# Designing a minibinder against the strands and loops of a cupin

The site on this cupin type-2 domain-containing protein, from a Gammaproteobacteria bacterium, posed a mixed chemical problem. Its strands offered hydrophobic side chains and backbone hydrogen bonds, but charged groups lay close by. A binder had to cover the greasy surface without leaving those groups buried and unpaired.

Target sequence: MGWGYELIWASNEKYCGKIMVFTKKGAKFSMHFHKDKDETWFVNNGVFKLNWIDTKDATLYSQELKEGDSWHNPPCQPHQLVCMSNSGSVSEVSTPDHSDDNYRIVKGDSQKDSKNNPEKK

Starting minibinder, 91 residues: QYEWLYNEVREAVGKHKDEQGVDLSFDVDYNLNIYLYFFEDGEDYTITFERVSSDHWEIESEDEDYLEKFFNDKEKRKLLVKIIKIIKKLR

Modelled complex:
Amino acid sequence: MGWGYELIWASNEKYCGKIMVFTKKGAKFSMHFHKDKDETWFVNNGVFKLNWIDTKDATLYSQELKEGDSWHNPPCQPHQLVCMSNSGSVSEVSTPDHSDDNYRIVKGDSQKDSKNNPEKK
Amino acid sequence: QYEWLYNEVREAVGKHKDEQGVDLSFDVDYNLNIYLYFFEDGEDYTITFERVSSDHWEIESEDEDYLEKFFNDKEKRKLLVKIIKIIKKLR
């Protein structure tokens, strides 16, 4: 992926666990949401900017997440991480991960390159 | 699906257009892509809600700078959120 890579360490019909690894300062995945997937993040290392939209009033929030912080992304809540440190990683636990459940609002690093680079984020 | 989506988008666009006094039109095609046509500062801009598959949608524009401007405008984000809520109801 243009921002880094994912390591899926658990996946079944009830839950999914993965690690998202960001490989450079400014690395970001797309601003997106999930219709059904319910997920929670835990920052393993690094410093991140979290951008998210409150769908009640369309307010865009930006806030810092750093080592030890957690964040809940309920279904339908747009979210994006930007790595602010030279590298970083975030653990994610979620309900089952389905490839079709992706609603992209703003492109991330994976979508800026016109070269053939298949990715979800 | 088409007629329902067209009517829902028409309502949302219509309300936004009336409230903001902006030059905005829209279309919905038979693949359920949604097109918003803004005329601003003497230029035409398009924001497309592209339906890649039943549960995979992408928001696009031919003008990347306009897409960023659109996303950062609070009133346009309100329209964005209304359309997101409409899209959630599609099957």

Nothing here was measured; all structures and outcomes are computed predictions. Each variant was built on the current lead and compared with it.

## 1. I84P and I87A

In binder helix 3, I84 rested against target F33, and I87 against target Y103. Our model suggested that I84P with I87A hindered recognition of the target. No reliable pose emerged, though proline may have distorted the helix.

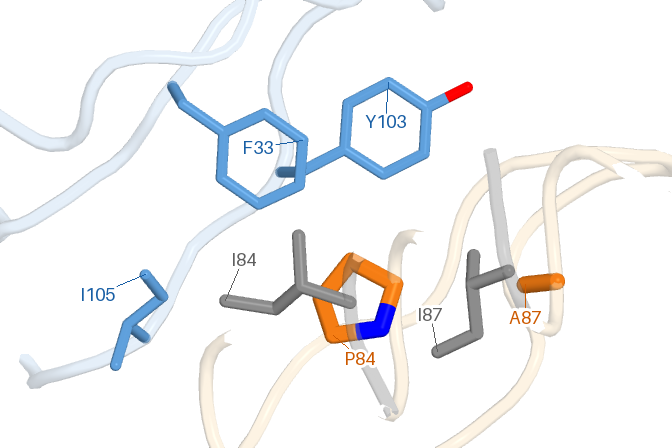
I84P and I87A, with old side chains gray, new ones orange, and target F33, Y103 and I105 blue. The close-ups each come from a single predicted structure, whose polar contacts are dashed; only those that persist from model to model count as bonds in the text.

## 2. K85H and I87M

On the same helix, K85 hydrogen-bonded to the backbone of target T55, while I87 met target Y103. K85H with I87M was predicted to make the design bind worse. The complex was too uncertain to explain why.

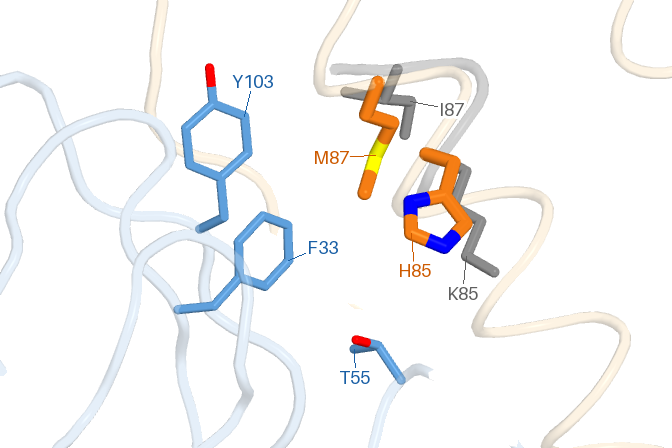
I87M and K85H with target F33, T55 and Y103.

## 3. S54P and F71L

Binder loop residue S54 grazed target Y103, while F71 in helix 2 lay against target M31, I53, L60, I105 and V106. The predicted effect of S54P with F71L was to strengthen binding, and both were carried forward. P54 still grazed target Y103 and L71 kept only target I105, so added contact was not the explanation. Proline may have stiffened the loop, or the smaller leucine may have seated more easily.

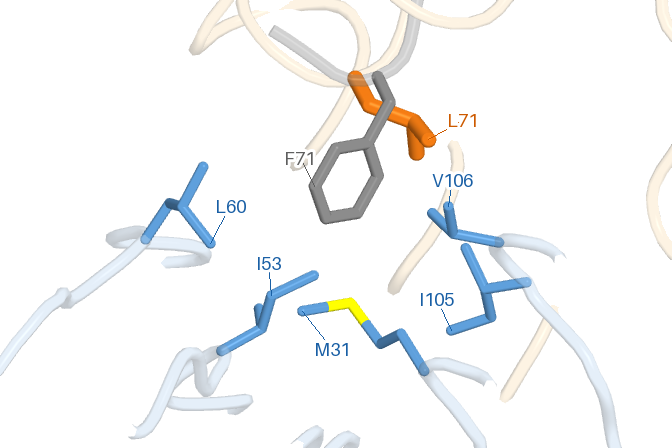
F71L with target M31, I53, L60, I105 and V106.

## 4. I87N and K88N

Near the end of binder helix 3, I87 touched target Y103 and K88 touched target C76. The computed affinity with I87N and K88N exceeded that of the current lead, which this variant replaced. Both asparagines kept those contacts. Binder W57 gained target F33 but lost its backbone bond to target N102, L80 reached target I105, and D55 added a backbone bond to target Y103. The pair probably let the interface settle differently.

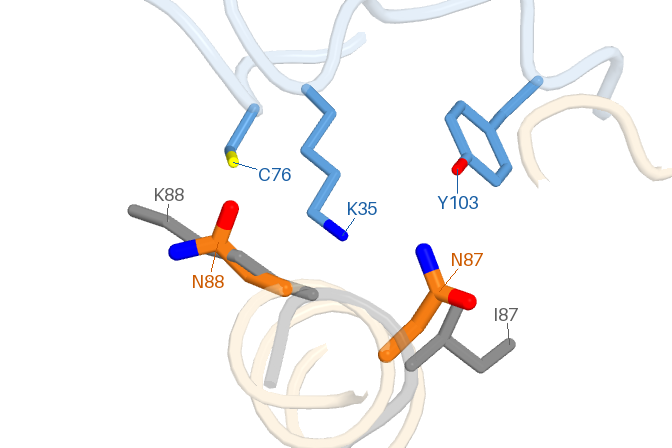
K88N and I87N with target K35, C76 and Y103.

## 5. S53F and E58D

S53 in binder strand 3 brushed target D100, and E58 in strand 4 formed a salt bridge with target R104. The S53F/E58D variant was expected to bind worse. D58 kept the bridge, but F53 found no lasting partner, and binder D55 lost its packing against target D100 and backbone bond to target N102. That suggested a displaced binder loop.

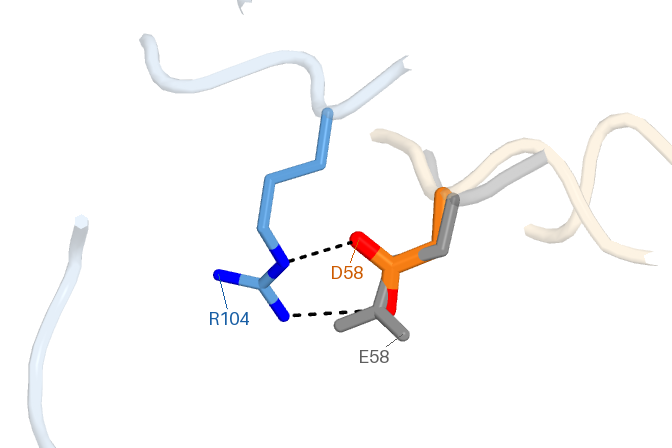
E58D with target R104.

## 6. S53N and K76Y

Binder S53 lay just within reach of target D100, while K76 in helix 3 had no regular target partner. With S53N and K76Y, the modelled binder held the target far less firmly. N53 only skimmed target D100 and P118, and Y76 made no lasting contact, leaving the drop unexplained.

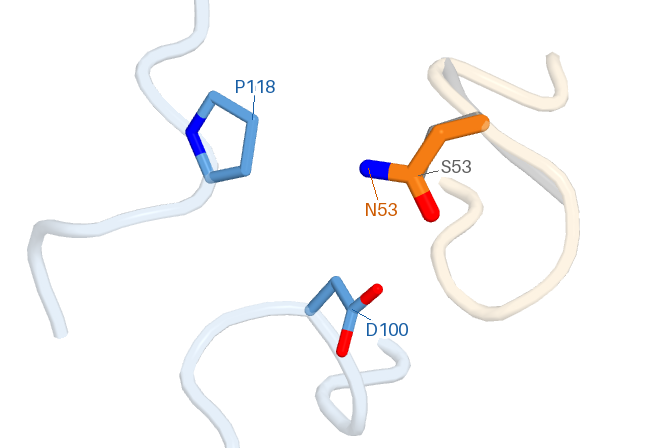
S53N with target D100 and P118.

## 7. W57Y and N87I

W57 in binder strand 4 covered target F33 and Y103 and paired with the backbone of target R104; N87 also touched target Y103. Our model suggested that W57Y with N87I greatly hindered recognition. No dependable pose resulted, but tyrosine's smaller ring may have failed to span both aromatics.

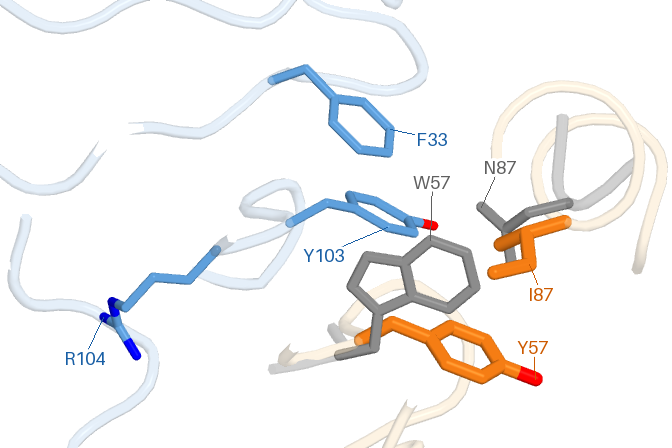
W57Y and N87I with target F33, Y103 and R104.

## 8. N87V and N88E

Binder N87 and N88 sat against target Y103 and C76, respectively. N87V with N88E made predicted binding much worse. Both contacts survived, E88 gained a backbone hydrogen bond to target K35, and binder R91 formed a salt bridge with target D36. However, the changes at binder D55, W57 and L80 seen in variant 4 were reversed. The new polar contacts apparently could not repay the lost hydrophobic packing.

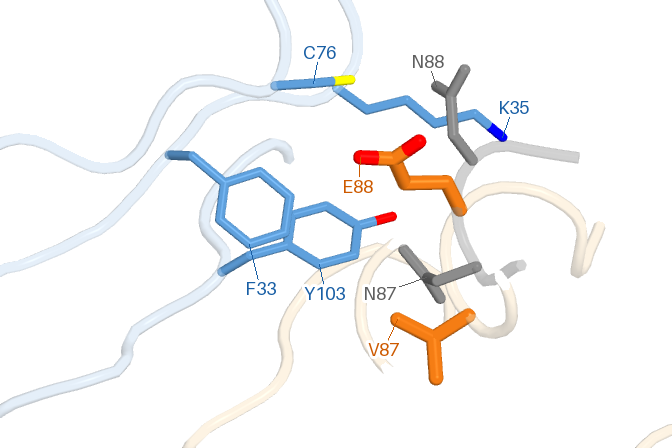
N88E and N87V with target F33, K35, C76 and Y103.

## 9. K78N and N87W

Along binder helix 3, K78 leaned on target A58 and N87 on target Y103. What K78N and N87W did to computed binding was weaken it sharply. Without a trustworthy pose, crowding by tryptophan and loss of lysine's aliphatic packing both remained guesses.

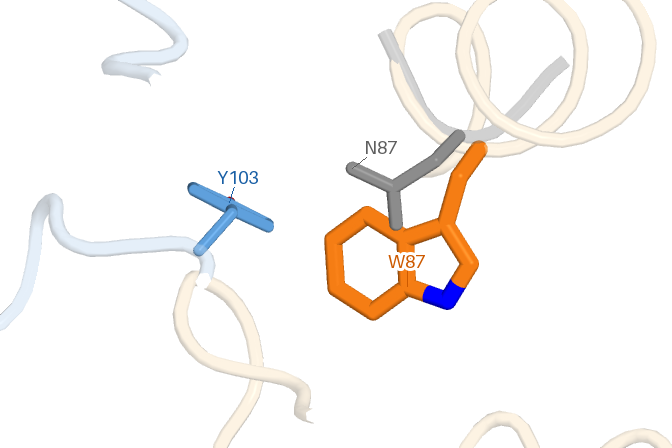
N87W with target Y103.

## 10. D55T and E58K

Binder loop residue D55 lay against target D100 and hydrogen-bonded to target N102 and Y103, while E58 paired with target R104. The predicted affinity with D55T and E58K trailed far behind the current lead's. T55 bonded to the backbone of target D100 but lost the bond to target N102 and the side-chain bond to target Y103. K58 put a positive charge beside target R104. Repulsion and lost hydrogen bonds could both have contributed.

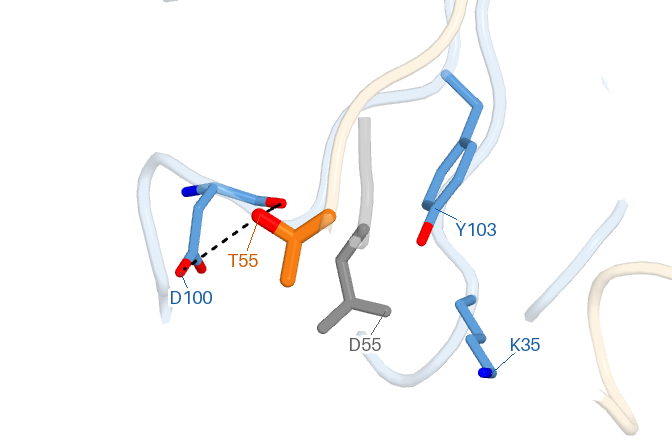
D55T with target K35, D100 and Y103.

## 11. H56D, R77Y and K78N

H56 in binder strand 4 touched target N102. In helix 3, R77 met target L60 and bonded to the backbone of target A58, a residue that binder K78 also contacted. The H56D/R77Y/K78N variant was expected to bind far worse. Its placement was uncertain, though tyrosine seemed unlikely to reproduce arginine's hydrogen bond.

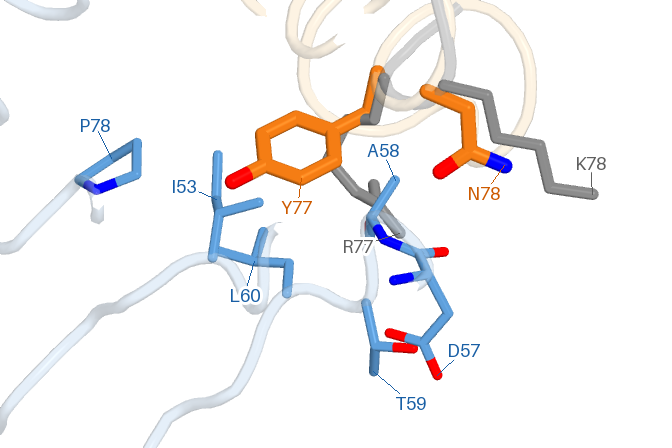
R77Y and K78N laid onto the earlier design's pose, with target I53, D57, A58, T59, L60 and P78.

## 12. L71V, K85T and N88A

Binder L71 touched target I105, K85 bonded to the backbone of target T55, and N88 met target C76. With L71V, K85T and N88A, the modelled binder held the target more firmly and became the current lead. V71 shifted to target V106, T85 had no lasting contact, and A88 only grazed target K35 and C76. Binder N87 gained a hydrogen bond to target Y103, perhaps because the smaller side chains together allowed a better fit.

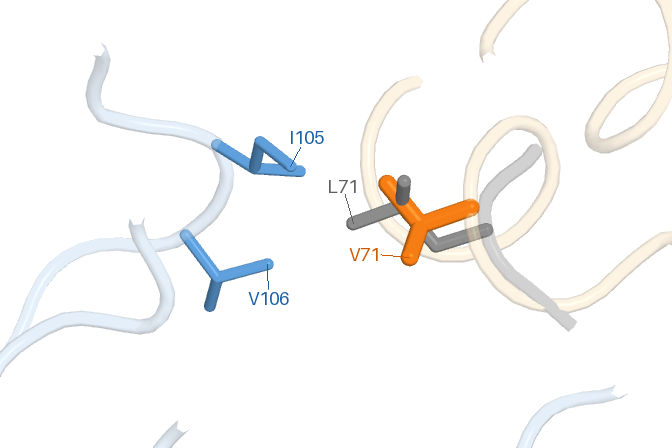
L71V with target I105 and V106.

## 13. P54S and N87I

Binder P54 brushed target Y103, to which binder N87 was hydrogen-bonded. Our model suggested that the reversions P54S and N87I left recognition about the same, and neither was kept. I87 preserved the packing without the bond, while S54 bonded to target D100. Binder W57 traded target F33 for a backbone bond to target N102. Gains and losses may have cancelled.

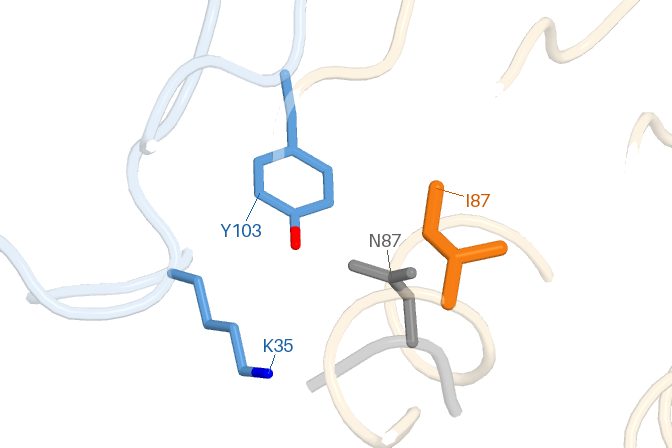
N87I with target K35 and Y103.

## 14. S53N and A88K

Binder S53 lightly touched target D100, as A88 did target K35 and C76. S53N with A88K was predicted to make the design bind much worse. K88 settled against target C76, but binder D55 lost packing with target D100 and hydrogen bonds to target N102 and Y103. Disturbance of that binder loop was a plausible cause.

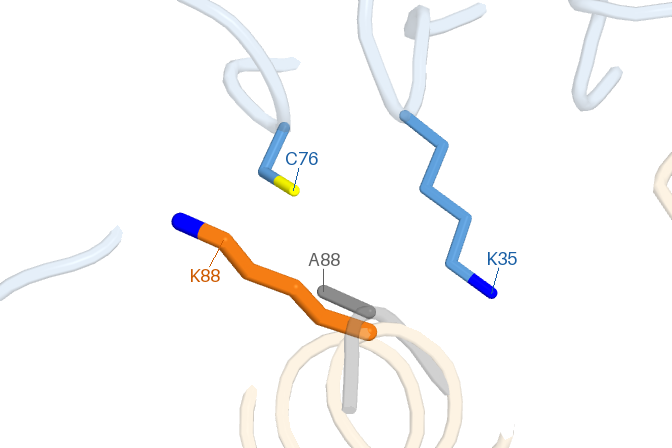
A88K with target K35 and C76.

## 15. R10K, Y30E and S53N

Binder R10 in helix 1 and Y30 in a loop had no lasting target contacts, while S53 skimmed target D100. The computed effect of R10K, Y30E and S53N was to weaken binding greatly. Their contacts were essentially unchanged and offered no explanation. S53N had now accompanied three large losses, making it suspect, although it was never tested alone.

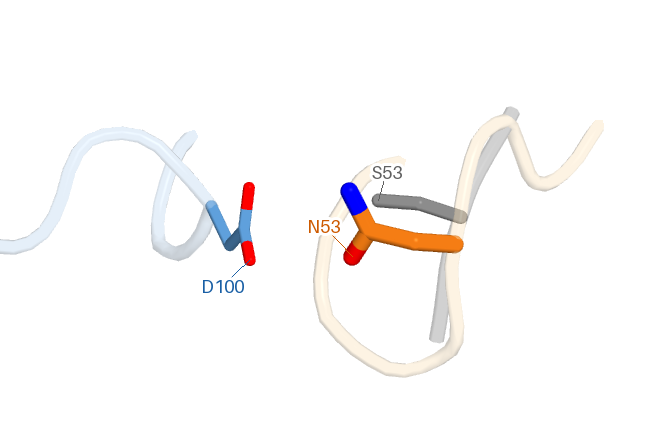
S53N with target D100.

## 16. D55P and N87V

Binder D55 formed a salt bridge with target K35 and hydrogen bonds with target N102 and Y103; N87 also bonded to target Y103. The D55P/N87V variant was expected to bind far worse. P55 merely grazed target D100, V87 scarcely reached target Y103, and binder W57 and K74 lost contacts too. Proline lacks both a carboxylate and a backbone NH, so it probably could not sustain the polar network.

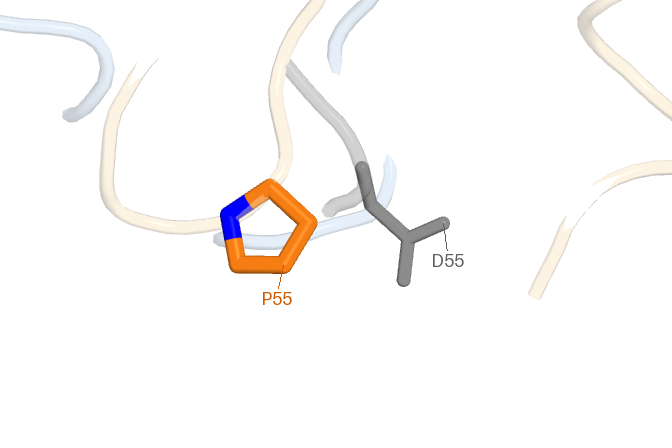
D55P, with the old binder laid onto the new pose and no target residue close enough to draw.

## The final design

Variant 12 was the best overall, with predicted binding far better than at the start. It carried S54P, F71V, K85T, I87N and K88A, and its interface was modelled with confidence.

Final sequence: QYEWLYNEVREAVGKHKDEQGVDLSFDVDYNLNIYLYFFEDGEDYTITFERVSPDHWEIESEDEDYLEKFVNDKEKRKLLVKIITINAKLR

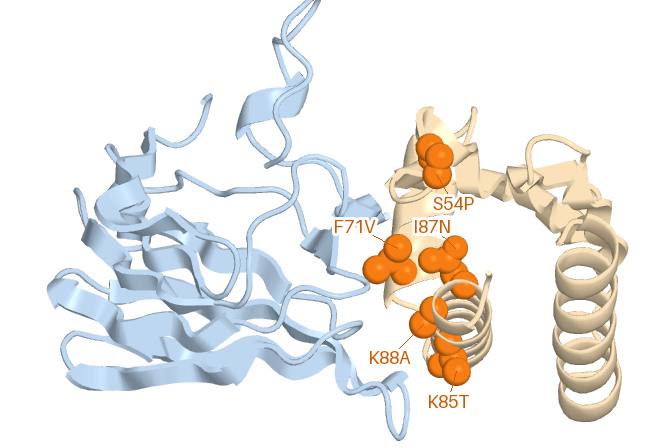
The final complex, with the target pale blue, the binder pale orange, and side chains that differ from the start as orange spheres.

## What this target wants from a binder

The predictions favored a binder strand paired with the backbone of target R104 through W57 and I59. Along it, they favored a broad aromatic at 57 over target F33 and Y103, an acid at 58 for target R104, and an aliphatic residue at 59 for target I105. In the preceding loop, aspartate at 55 tied together target K35, N102 and Y103.

Binder helix 3 supplied the other main surface. Long polar K74 and R77 hydrogen-bonded to target T59 and A58, while hydrophobic L80, V81 and I84 covered target I105, T55, A58, F33 and C76. Asparagine at 87 suited target Y103, although isoleucine was tolerated alongside P54S. Smaller side chains at binder 71, 85 and 88 were favored together, despite touching less of the target.

The predictions disfavored variants with proline at binder 55 or 84, lysine at 58, tryptophan or valine at 87, or replacements for S53, W57 or R77. Because substitutions always came in groups, each of these preferences remains an inference.